Designing a minibinder against a YgjP-like protein

The target is the YgjP-like metallopeptidase domain-containing protein from Guyparkeria.

Target sequence: MKRLLPNRSAKTLVSHLDHPLGEIRVQRKAIRHLYLRLDPGDGALRVNAPRRTSDRAIRAFVTARADWIDRQRHRLAQRPPMVTGDRLPDQLHLLGEAHALIHEATDGTRGGTVTRGDGTIRIRCAYTDKARDLLRRDCRRRLQTLLDTRVPQWADHMGLPRPETRIRRMRSRWGTCNIGACRIWLNLELVRMPVGAIDLVIVHELAHLIERGHNRRFYAVMDRAYPDWRHWEASLSEYGIIGL

Starting binder sequence: MKLELEDVSSLEELEKYFEKNGIESNKTDKGDNTYEYMLFDKKTEEEYARIFIFMLDGFLILVVIP

This is the structural model for those sequences.
């Protein structure tokens, strides 16, 4: 039976190449394909390449992706800072209406409740991290209940198959659509918006089942399905993603 | 979560990698042989990364860490 030879020190060779888009840090490894990454902090170009890949080939590869690299660098520069806080905010909007947010600390380490009444959300639990988790779960339940009714209604109205719907915490989008899977993903933080603005996001993601891009045909779909949609567009900007 | 994708050479292998490592993903076809995966931690349901795939002369993987 043929014995596998031990891998003799396939050393990673590091070099740097000049390029109009910036210096390229190259690691040549025992790999089969070119692998380009942007450094998440500063957008610096990092390439892992097969050992026999020439400098010319690497430069050409990066040049062919110049527009894409520029777009990704702009996205990195414009991503919202991670919102991290040791405290809950004093107020939270639910479905477009302001609520006072009150954490009533208890002496127990288990359990906790979230109640809503008279313009107030009361969270009773031991400490702030738990309060945040309880708030997120309550918000998720409320949004899910709304979506369970409204997403199928909008899909039927638009003559579309009813999609699978998922709620997730997203950093820079209100929603996204997987056309092939007939699935939409909606940001948990939509629960803060008036229902009309939530509907705008639902219709927007459903419209991608008809038209992939944001072109004239896409906006015609929007206009037909939800004529008042532009009125609600300001709410997307007004509310912003806060890292709930 | 650390992504180790150097040996992935197809969308099928990428998606198997996600499943094996407890990563939930949402794939978007961006056109022009480009795909975007938004990655979520299955336990926390938080977005933690995005991957763009260009299908050119093999497999290209880019990681944008939000």
């Amino acid at each position: 039976m043929k014995r596998l030879l031990p891998n003799r020190s396939a050393k990673t060779l590091v070099s740097h190449l000049d390029h109009p888009l910036g210096e390229i840090r190259v690691q040549r490894k025992a790999i089969r394909h070119l692998y380009l990454r942007l450094d998440p902090g500063d957008g610096a170009l990092r390439v892992n390449a097969p050992r026999r890949t020439s400098d010319r080939a690497i430069r050409a590869f990066v040049t062919a992706r110049a527009d894409w690299i520029d777009r990704q660098r702009h996205r990195l520069a414009q991503r919202p800072p991670m919102v991290t806080g040791d405290r809950l905010p004093d107020q939270l909007h639910l479905l477009g209406e302001a609520h006072a947010l009150i954490h009533e600390a208890t002496d127990g380490t288990r359990g906790g409740t979230v109640t809503r009444g008279d313009g107030t959300i009361r969270i009773r639990c031991a400490y702030t991290d738990k309060a945040r988790d309880l708030l997120r779960r309550d918000c998720r339940r409320r949004l899910q209940t709304l979506l369970d009714t409204r997403v199928p209604q909008w899909a039927d109205h638009m003559g579309l198959p009813r999609p699978e719907t998922r709620i997730r915490r997203m950093r820079s989008r209100w929603g996204t659509c997987n056309i092939g899977a007939c699935r939409i993903w909606l940001n948990l933080e939509l629960v803060r918006m008036p229902v009309g603005a939530i509907d705008l996001v639902i219709v927007h993601e459903l419209a991608h089942l008809i038209e992939r891009g944001h072109n004239r045909r896409f906006y015609a779909v929007m206009d037909r399905a939800y004529p008042d949609w532009r009125h609600w567009e300001a709410s997307l900007s007004e509310y912003g993603i806060i890292g709930l | 979560m650390k992504l180790e994708l150097e040996d992935v050479s197809s969308l099928e292998e990428l998606e198997k990698y996600f499943e094996k490592n407890g990563i939930e993903s949402n794939k978007t076809d961006k056109g022009d042989n480009t795909y975007e995966y938004m990655l979520f931690d299955k336990k926390t349901e938080e977005e933690y990364a995005r991957i763009f795939i260009f299908m050119l002369d093999g497999f290209l993987i880019l990681v944008v860490i939000p």

Every structure and outcome here is computed, and none is measured.

What does E6T+E24W do, changing glutamates in a loop and in the first strand of the binder?

Result: The candidate is inferior to the starting design by the score. Each substitution removes a negative charge, but neither design is placed reliably on the target, so no contacts explain the decline.

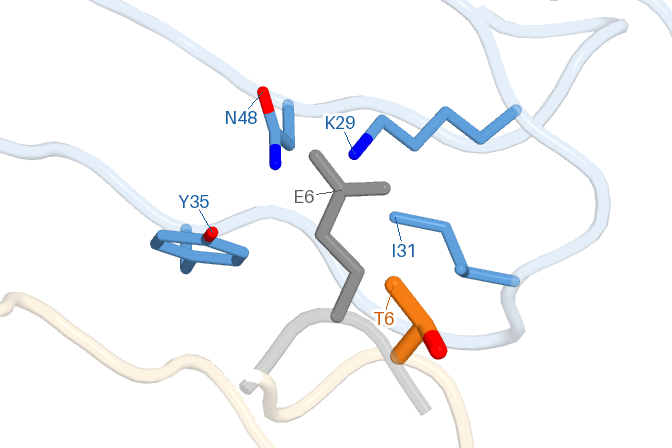
E6T near target Lys29, Ile31, Tyr35 and Asn48, with the old side chain gray, the new one orange and target residues blue. The close-ups each come from a single predicted structure, whose polar contacts are dashed; some don't hold up in repeat predictions, and the text doesn't count them.

How does N26D+E45G fare, in the binder's first and third strands?

Result: The score is essentially unchanged, and the starting design stays. One strand gains an acid while the other trades one for flexible glycine, and the binding position remains uncertain.

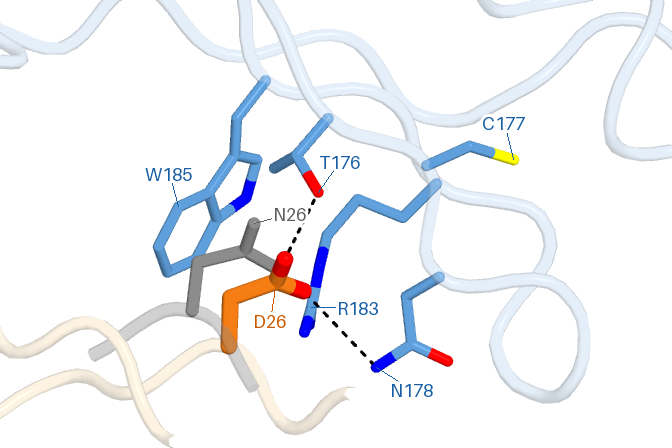
N26D beside target Thr176, Cys177, Asn178 and Trp185.

What follows from M38V+G58Y, in the binder's second strand and a loop?

Result: The calculation disfavors the pair, and it is dropped. Valine shortens a hydrophobic side chain and tyrosine adds bulk to the loop, but without a dependable model of the complex the cause is unclear.

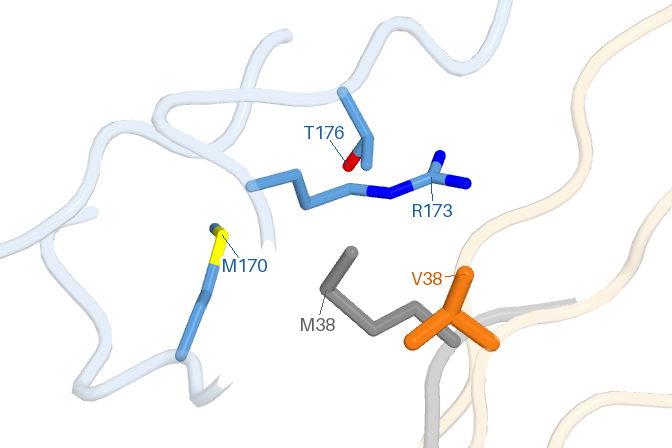
M38V with target Met170, Arg173 and Thr176.

Does F40L, in the binder's second strand, make a difference?

Result: Predicted affinity is about the same. Binder Leu40 rests against target Arg168 and Trp185, whereas the starting design has no settled placement. An aliphatic side chain seems tolerable here, but Phe40 is retained.

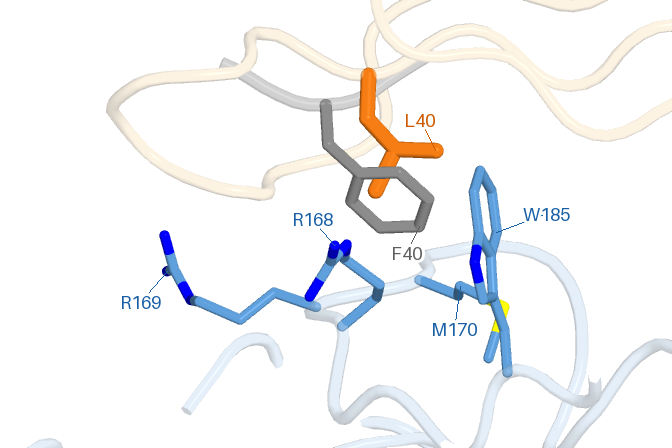
F40L among target Arg168, Met170 and Trp185.

What happens with E45I alone, in the binder's third strand?

Result: The substitution is computed to be roughly neutral and is not kept. Branched isoleucine generally suits a strand, yet putting it in place of the acid leaves the binder without a well-defined site.

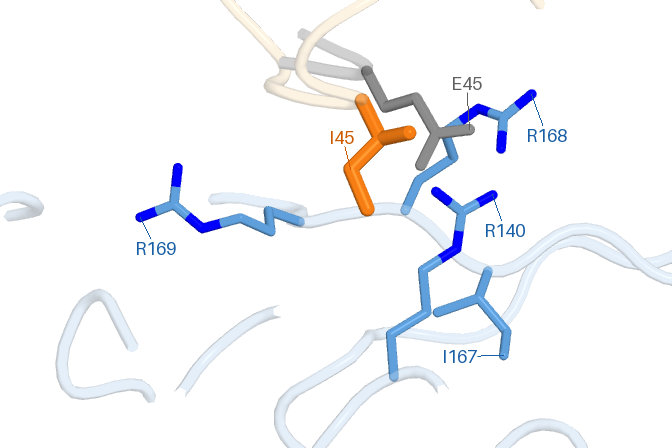
E45I near target Arg140, Arg168 and Arg169.

How does E36K+E45L, in the binder's second and third strands, compare with the start?

Result: The two are about level by the score. Reversing one negative charge and removing another yields no trustworthy placement, so the starting sequence remains the best design so far.

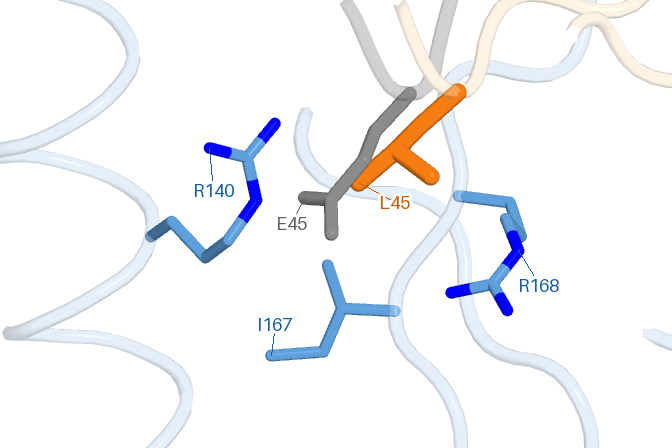
E45L alongside target Arg140, Ile167 and Arg168.

What is the effect of E24Y+E45A, in the binder's first and third strands?

Result: Predicted affinity is lower, and the pair is set aside. There are no reliable contacts to interpret. Both candidates with an aromatic ring at binder position 24 have lost ground, which suggests a preference for glutamate, though each carries a second substitution.

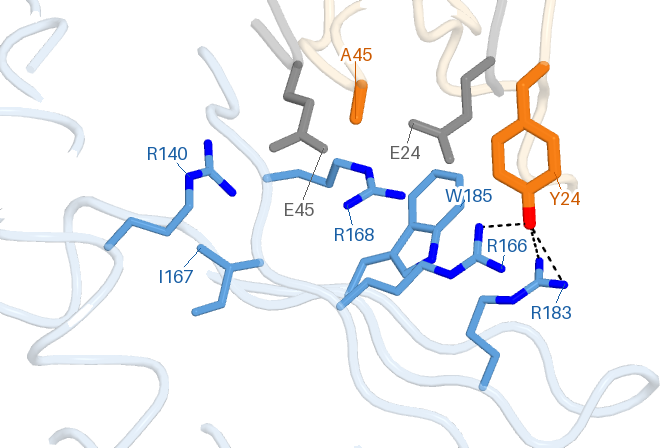
E24Y+E45A with target Arg140, Arg166, Arg168 and Trp185.

What does I61V+L62W do, at neighboring positions in the binder's fourth strand?

Result: The modelled interaction gets stronger, and this becomes the best design so far. The binder now has a defined position. Its Val61 lies against target Leu36, Phe61, Arg65 and Trp68. Its Trp62 leans on target Arg37 and forms backbone hydrogen bonds with target Leu36 and Leu38, pairing strand with strand. A broad indole ring suits the flat face of an arginine, and valine may fit more easily than isoleucine, but their contributions cannot be separated.

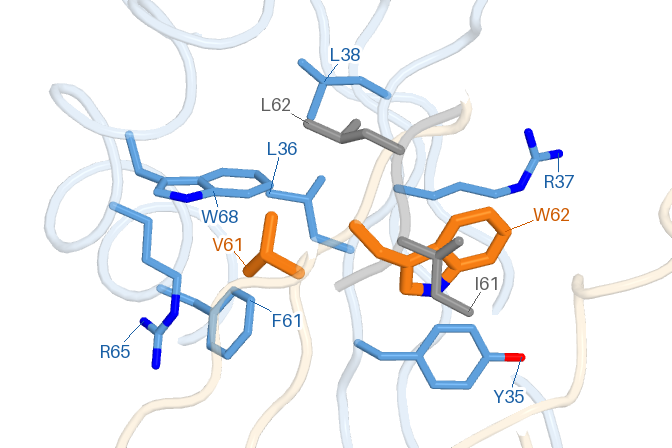
I61V+L62W near target Leu36, Arg37, Leu38 and Trp68, with the earlier binder laid onto the candidate's pose.

How does R50Q, in the binder's third strand, affect the design?

Result: The calculation shows no real preference, so Arg50 stays. That arginine sits near the positive charges of target Arg75 and Arg173, while glutamine only grazes target Ser172 and Arg173. Elsewhere, binder Glu24 gains a hydrogen bond to target Trp185, and binder Glu6 loses its salt bridge to target Arg37. Such trades may mask any relief from repulsion.

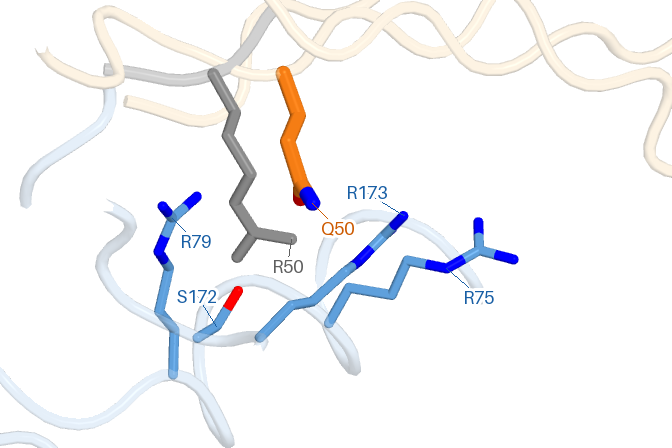
R50Q near target Arg75, Ser172 and Arg173.

What comes of E6Q+P66W, in loops near opposite ends of the binder chain?

Result: The pair is computed to be unfavorable and is discarded. Binder Gln6 keeps a backbone hydrogen bond to target Tyr35 but lacks the charge for the salt bridge to Arg37. Binder Trp66 touches target Pro40, where proline also reached Arg79. The backbone bonds from binder Leu60 to target Leu36 and from binder Trp62 to target Leu38 disappear too, so frayed strand pairing may contribute.

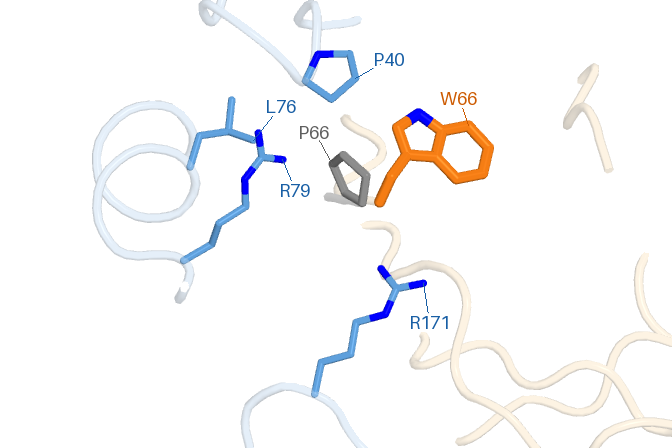
P66W with target Pro40, Leu76, Arg79 and Arg171.

How does E47R+W62K fare, in the binder's third and fourth strands?

Result: Predicted affinity is far lower, and neither substitution is kept. Binder Glu47 had paired with the backbone of target Arg169, and binder Trp62 with target Leu36 and Leu38, but the candidate has no credible placement. Both substitutions add positive charge near target arginines, making repulsion a plausible cause, along with loss of the ring against target Arg37.

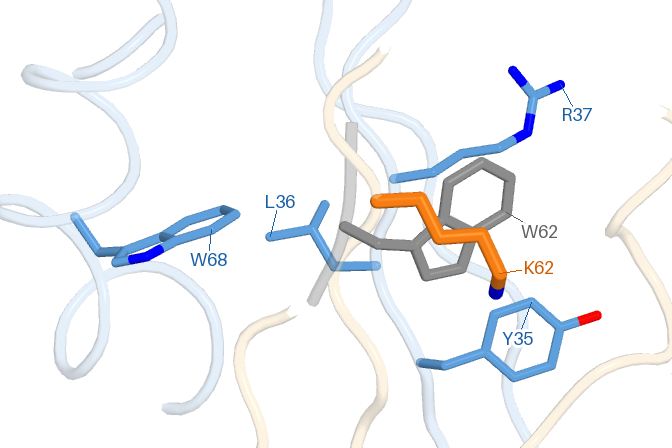
W62K near target Tyr35, Leu36 and Arg37, with the candidate laid onto the earlier design's pose.

What about E47M+W62F, at the same two binder positions?

Result: This candidate is inferior by the score, so Glu47 and Trp62 remain. Backbone pairing survives at both sites, with binder Met47 against target Met170 and binder Phe62 against target Tyr35 and Arg37. However, the hydrogen bond from binder Glu47 to the backbone of target Arg171 is gone, as is the salt bridge from binder Glu6 to target Arg37. The added packing apparently does not make up for these polar contacts.

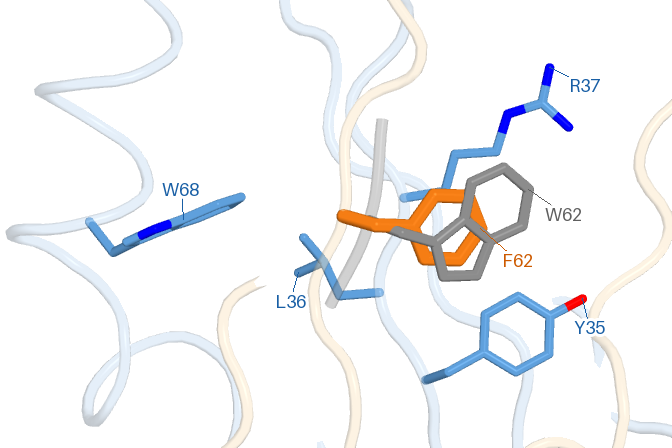
W62F beside target Tyr35, Leu36, Arg37 and Trp68.

What does T28I change, in the binder's first strand?

Result: The calculation favors it, and it is carried forward. Threonine only brushes target Thr176, and isoleucine is hardly more engaged with Thr176 and Arg173, so direct contact explains little. Along the strand, binder Glu24 gains a hydrogen bond to target Trp185, and binder Asn26 gains one to the backbone of target Cys177. Isoleucine may help by seating its neighbors.

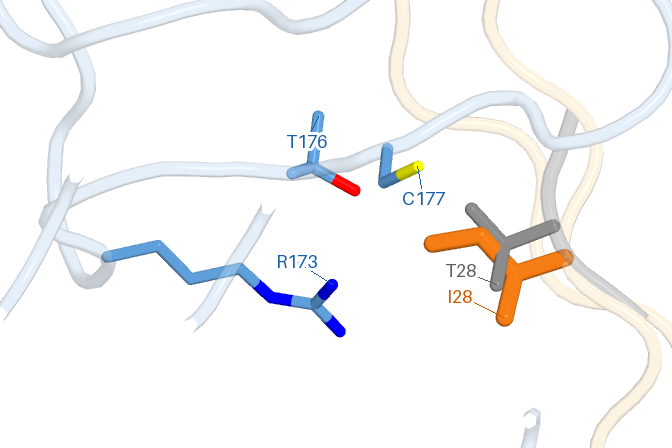
T28I with target Arg173, Thr176 and Cys177.

How does F59K+V61S fare, in a binder loop and the fourth strand?

Result: Predicted affinity is higher, and both substitutions join the best design so far. Binder Ser61 still touches target Leu36 and Trp68 and adds a hydrogen bond to Arg65. Binder Lys59 keeps contact with target Phe61 but gives up His33 and Leu34. The backbone of binder Leu56 also gains a bond to target Arg65. A small hydroxyl group may suit this partly polar patch, although serine is not tested alone.

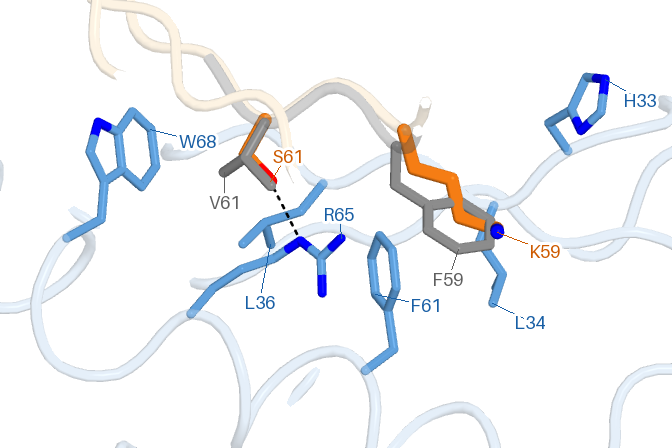
F59K+V61S among target Leu36, Phe61, Arg65 and Trp68.

What is the effect of E24Y+N26M, both in the binder's first strand?

Result: The modelled interaction gets much weaker, and the candidate is dropped. Binder Glu24 had formed salt bridges with target Arg166 and Arg168 and a hydrogen bond to Trp185. Binder Asn26 had bonded to target Thr176, Asn178 and the Cys177 backbone. Tyrosine and methionine cannot reproduce that network, which probably explains why the binder no longer has a reliable position.

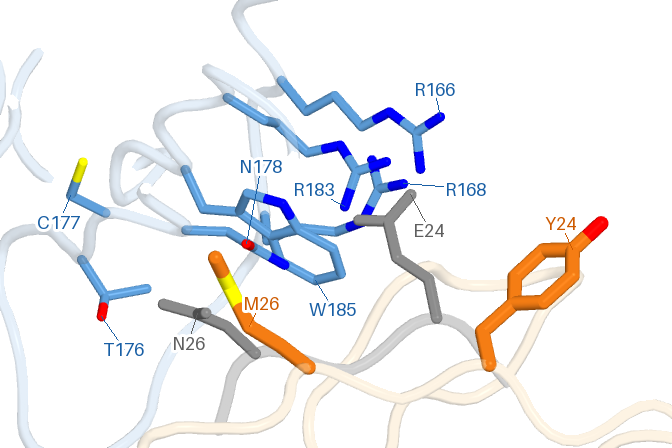
E24Y+N26M near target Arg166, Arg168, Thr176, Asn178 and Trp185.

What happens with D29M+S61D, in the binder's first and fourth strands?

Result: The pair is strongly disfavored by the calculation and is not adopted. Binder Met29 meets target Arg212 more fully than aspartate did. Binder Asp61 forms a salt bridge with target Arg65 but loses serine's contacts with Leu36 and Trp68. The whole binder shifts, and its Asn26 loses the bond to target Cys177. A charged group may fit poorly where serine sat, so a new salt bridge need not mean an overall gain.

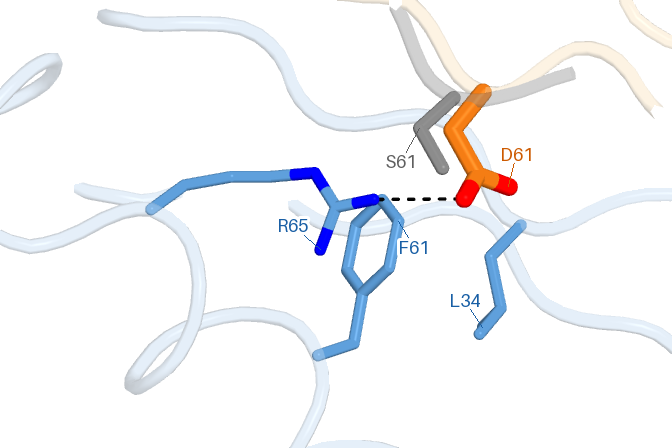
S61D near target Leu34, Phe61 and Arg65, with the earlier binder laid onto the candidate's pose.

How does L60V+P66Y fare, on either side of the binder's fourth strand?

Result: Predicted affinity is lower, so Leu60 and Pro66 stay. Binder Leu60 had paired with the backbone of target Leu36, whereas valine makes no consistent contact. Binder Tyr66 bonds to target Gln72, replacing proline's backbone bond to Arg171. The binder moves, and its Phe54 leaves target Trp68. Either substitution could be disturbing the strand's alignment.

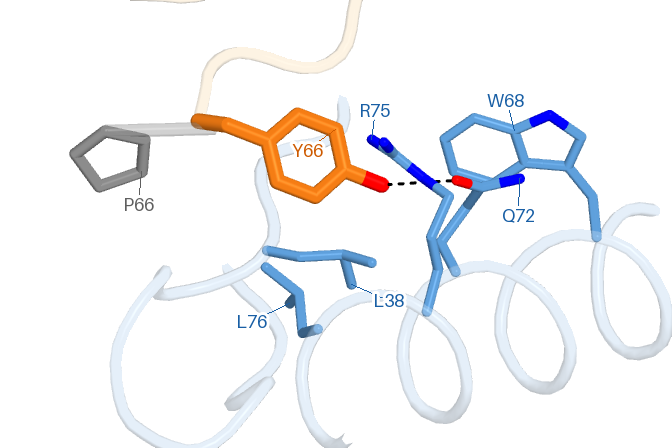
P66Y near target Trp68, Gln72 and Arg75, with the earlier binder laid onto the candidate's pose.

What does Y48F+L56P do, in the binder's third strand and the loop after it?

Result: The candidate is superior by the score, and both substitutions are kept. Binder Phe48 preserves the backbone hydrogen bond to target Arg171, which needs no tyrosine hydroxyl. Binder Pro56 still rests on target Arg65, though leucine's backbone bond to it is lost. Elsewhere, binder Asp7 and Ser9 engage target Tyr35, and binder Arg50 bonds to target Ser172. Proline may stiffen the loop, but the local contacts do not explain the gain.

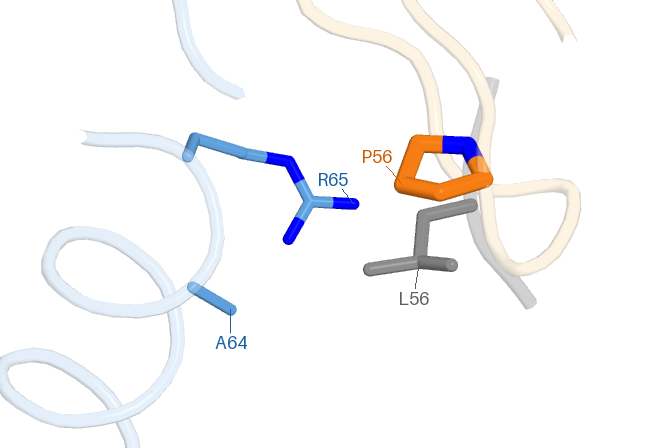
L56P beside target Ala64 and Arg65.

The best design overall carries T28I+Y48F+L56P+F59K+I61S+L62W. It is far superior to the start by the score, and its interface is predicted with confidence.

Final binder sequence: MKLELEDVSSLEELEKYFEKNGIESNKIDKGDNTYEYMLFDKKTEEEFARIFIFMPDGKLSWVVIP

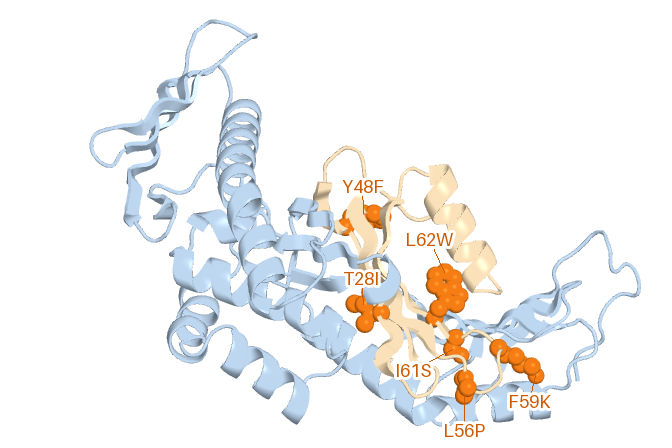
The whole final complex, with the target pale blue, the binder pale orange and side chains that differ from the start as orange spheres.

The predictions favor a binder that pairs its backbone with two target strands: binder Leu60 and Trp62 with target Leu36 and Leu38, and binder Glu45 and Glu47 with target Arg169. Around the first pairing, they favor tryptophan at binder position 62 against target Arg37 and a small uncharged residue such as serine at 61. Hydrophobic binder Phe54, Val63 and Ile65 cover the target helix from Arg65 to Leu76.

Around the second pairing, the favored design has an acid at binder position 24 for target Arg166 and Arg168, a hydrogen-bonding amide at 26 for target Thr176 and Asn178, and hydrophobic side chains at 38 and 40 over target Met170. Binder Ile28 is the only gain shown by a single substitution, and the other gains come in pairs.

The calculations argue against positive charges at binder positions 47 and 62 together, aromatic rings at 24 or 66, and aspartate at 61, all judged from paired substitutions. They also suggest avoiding any new contact that comes at the cost of the existing strand pairing or polar network.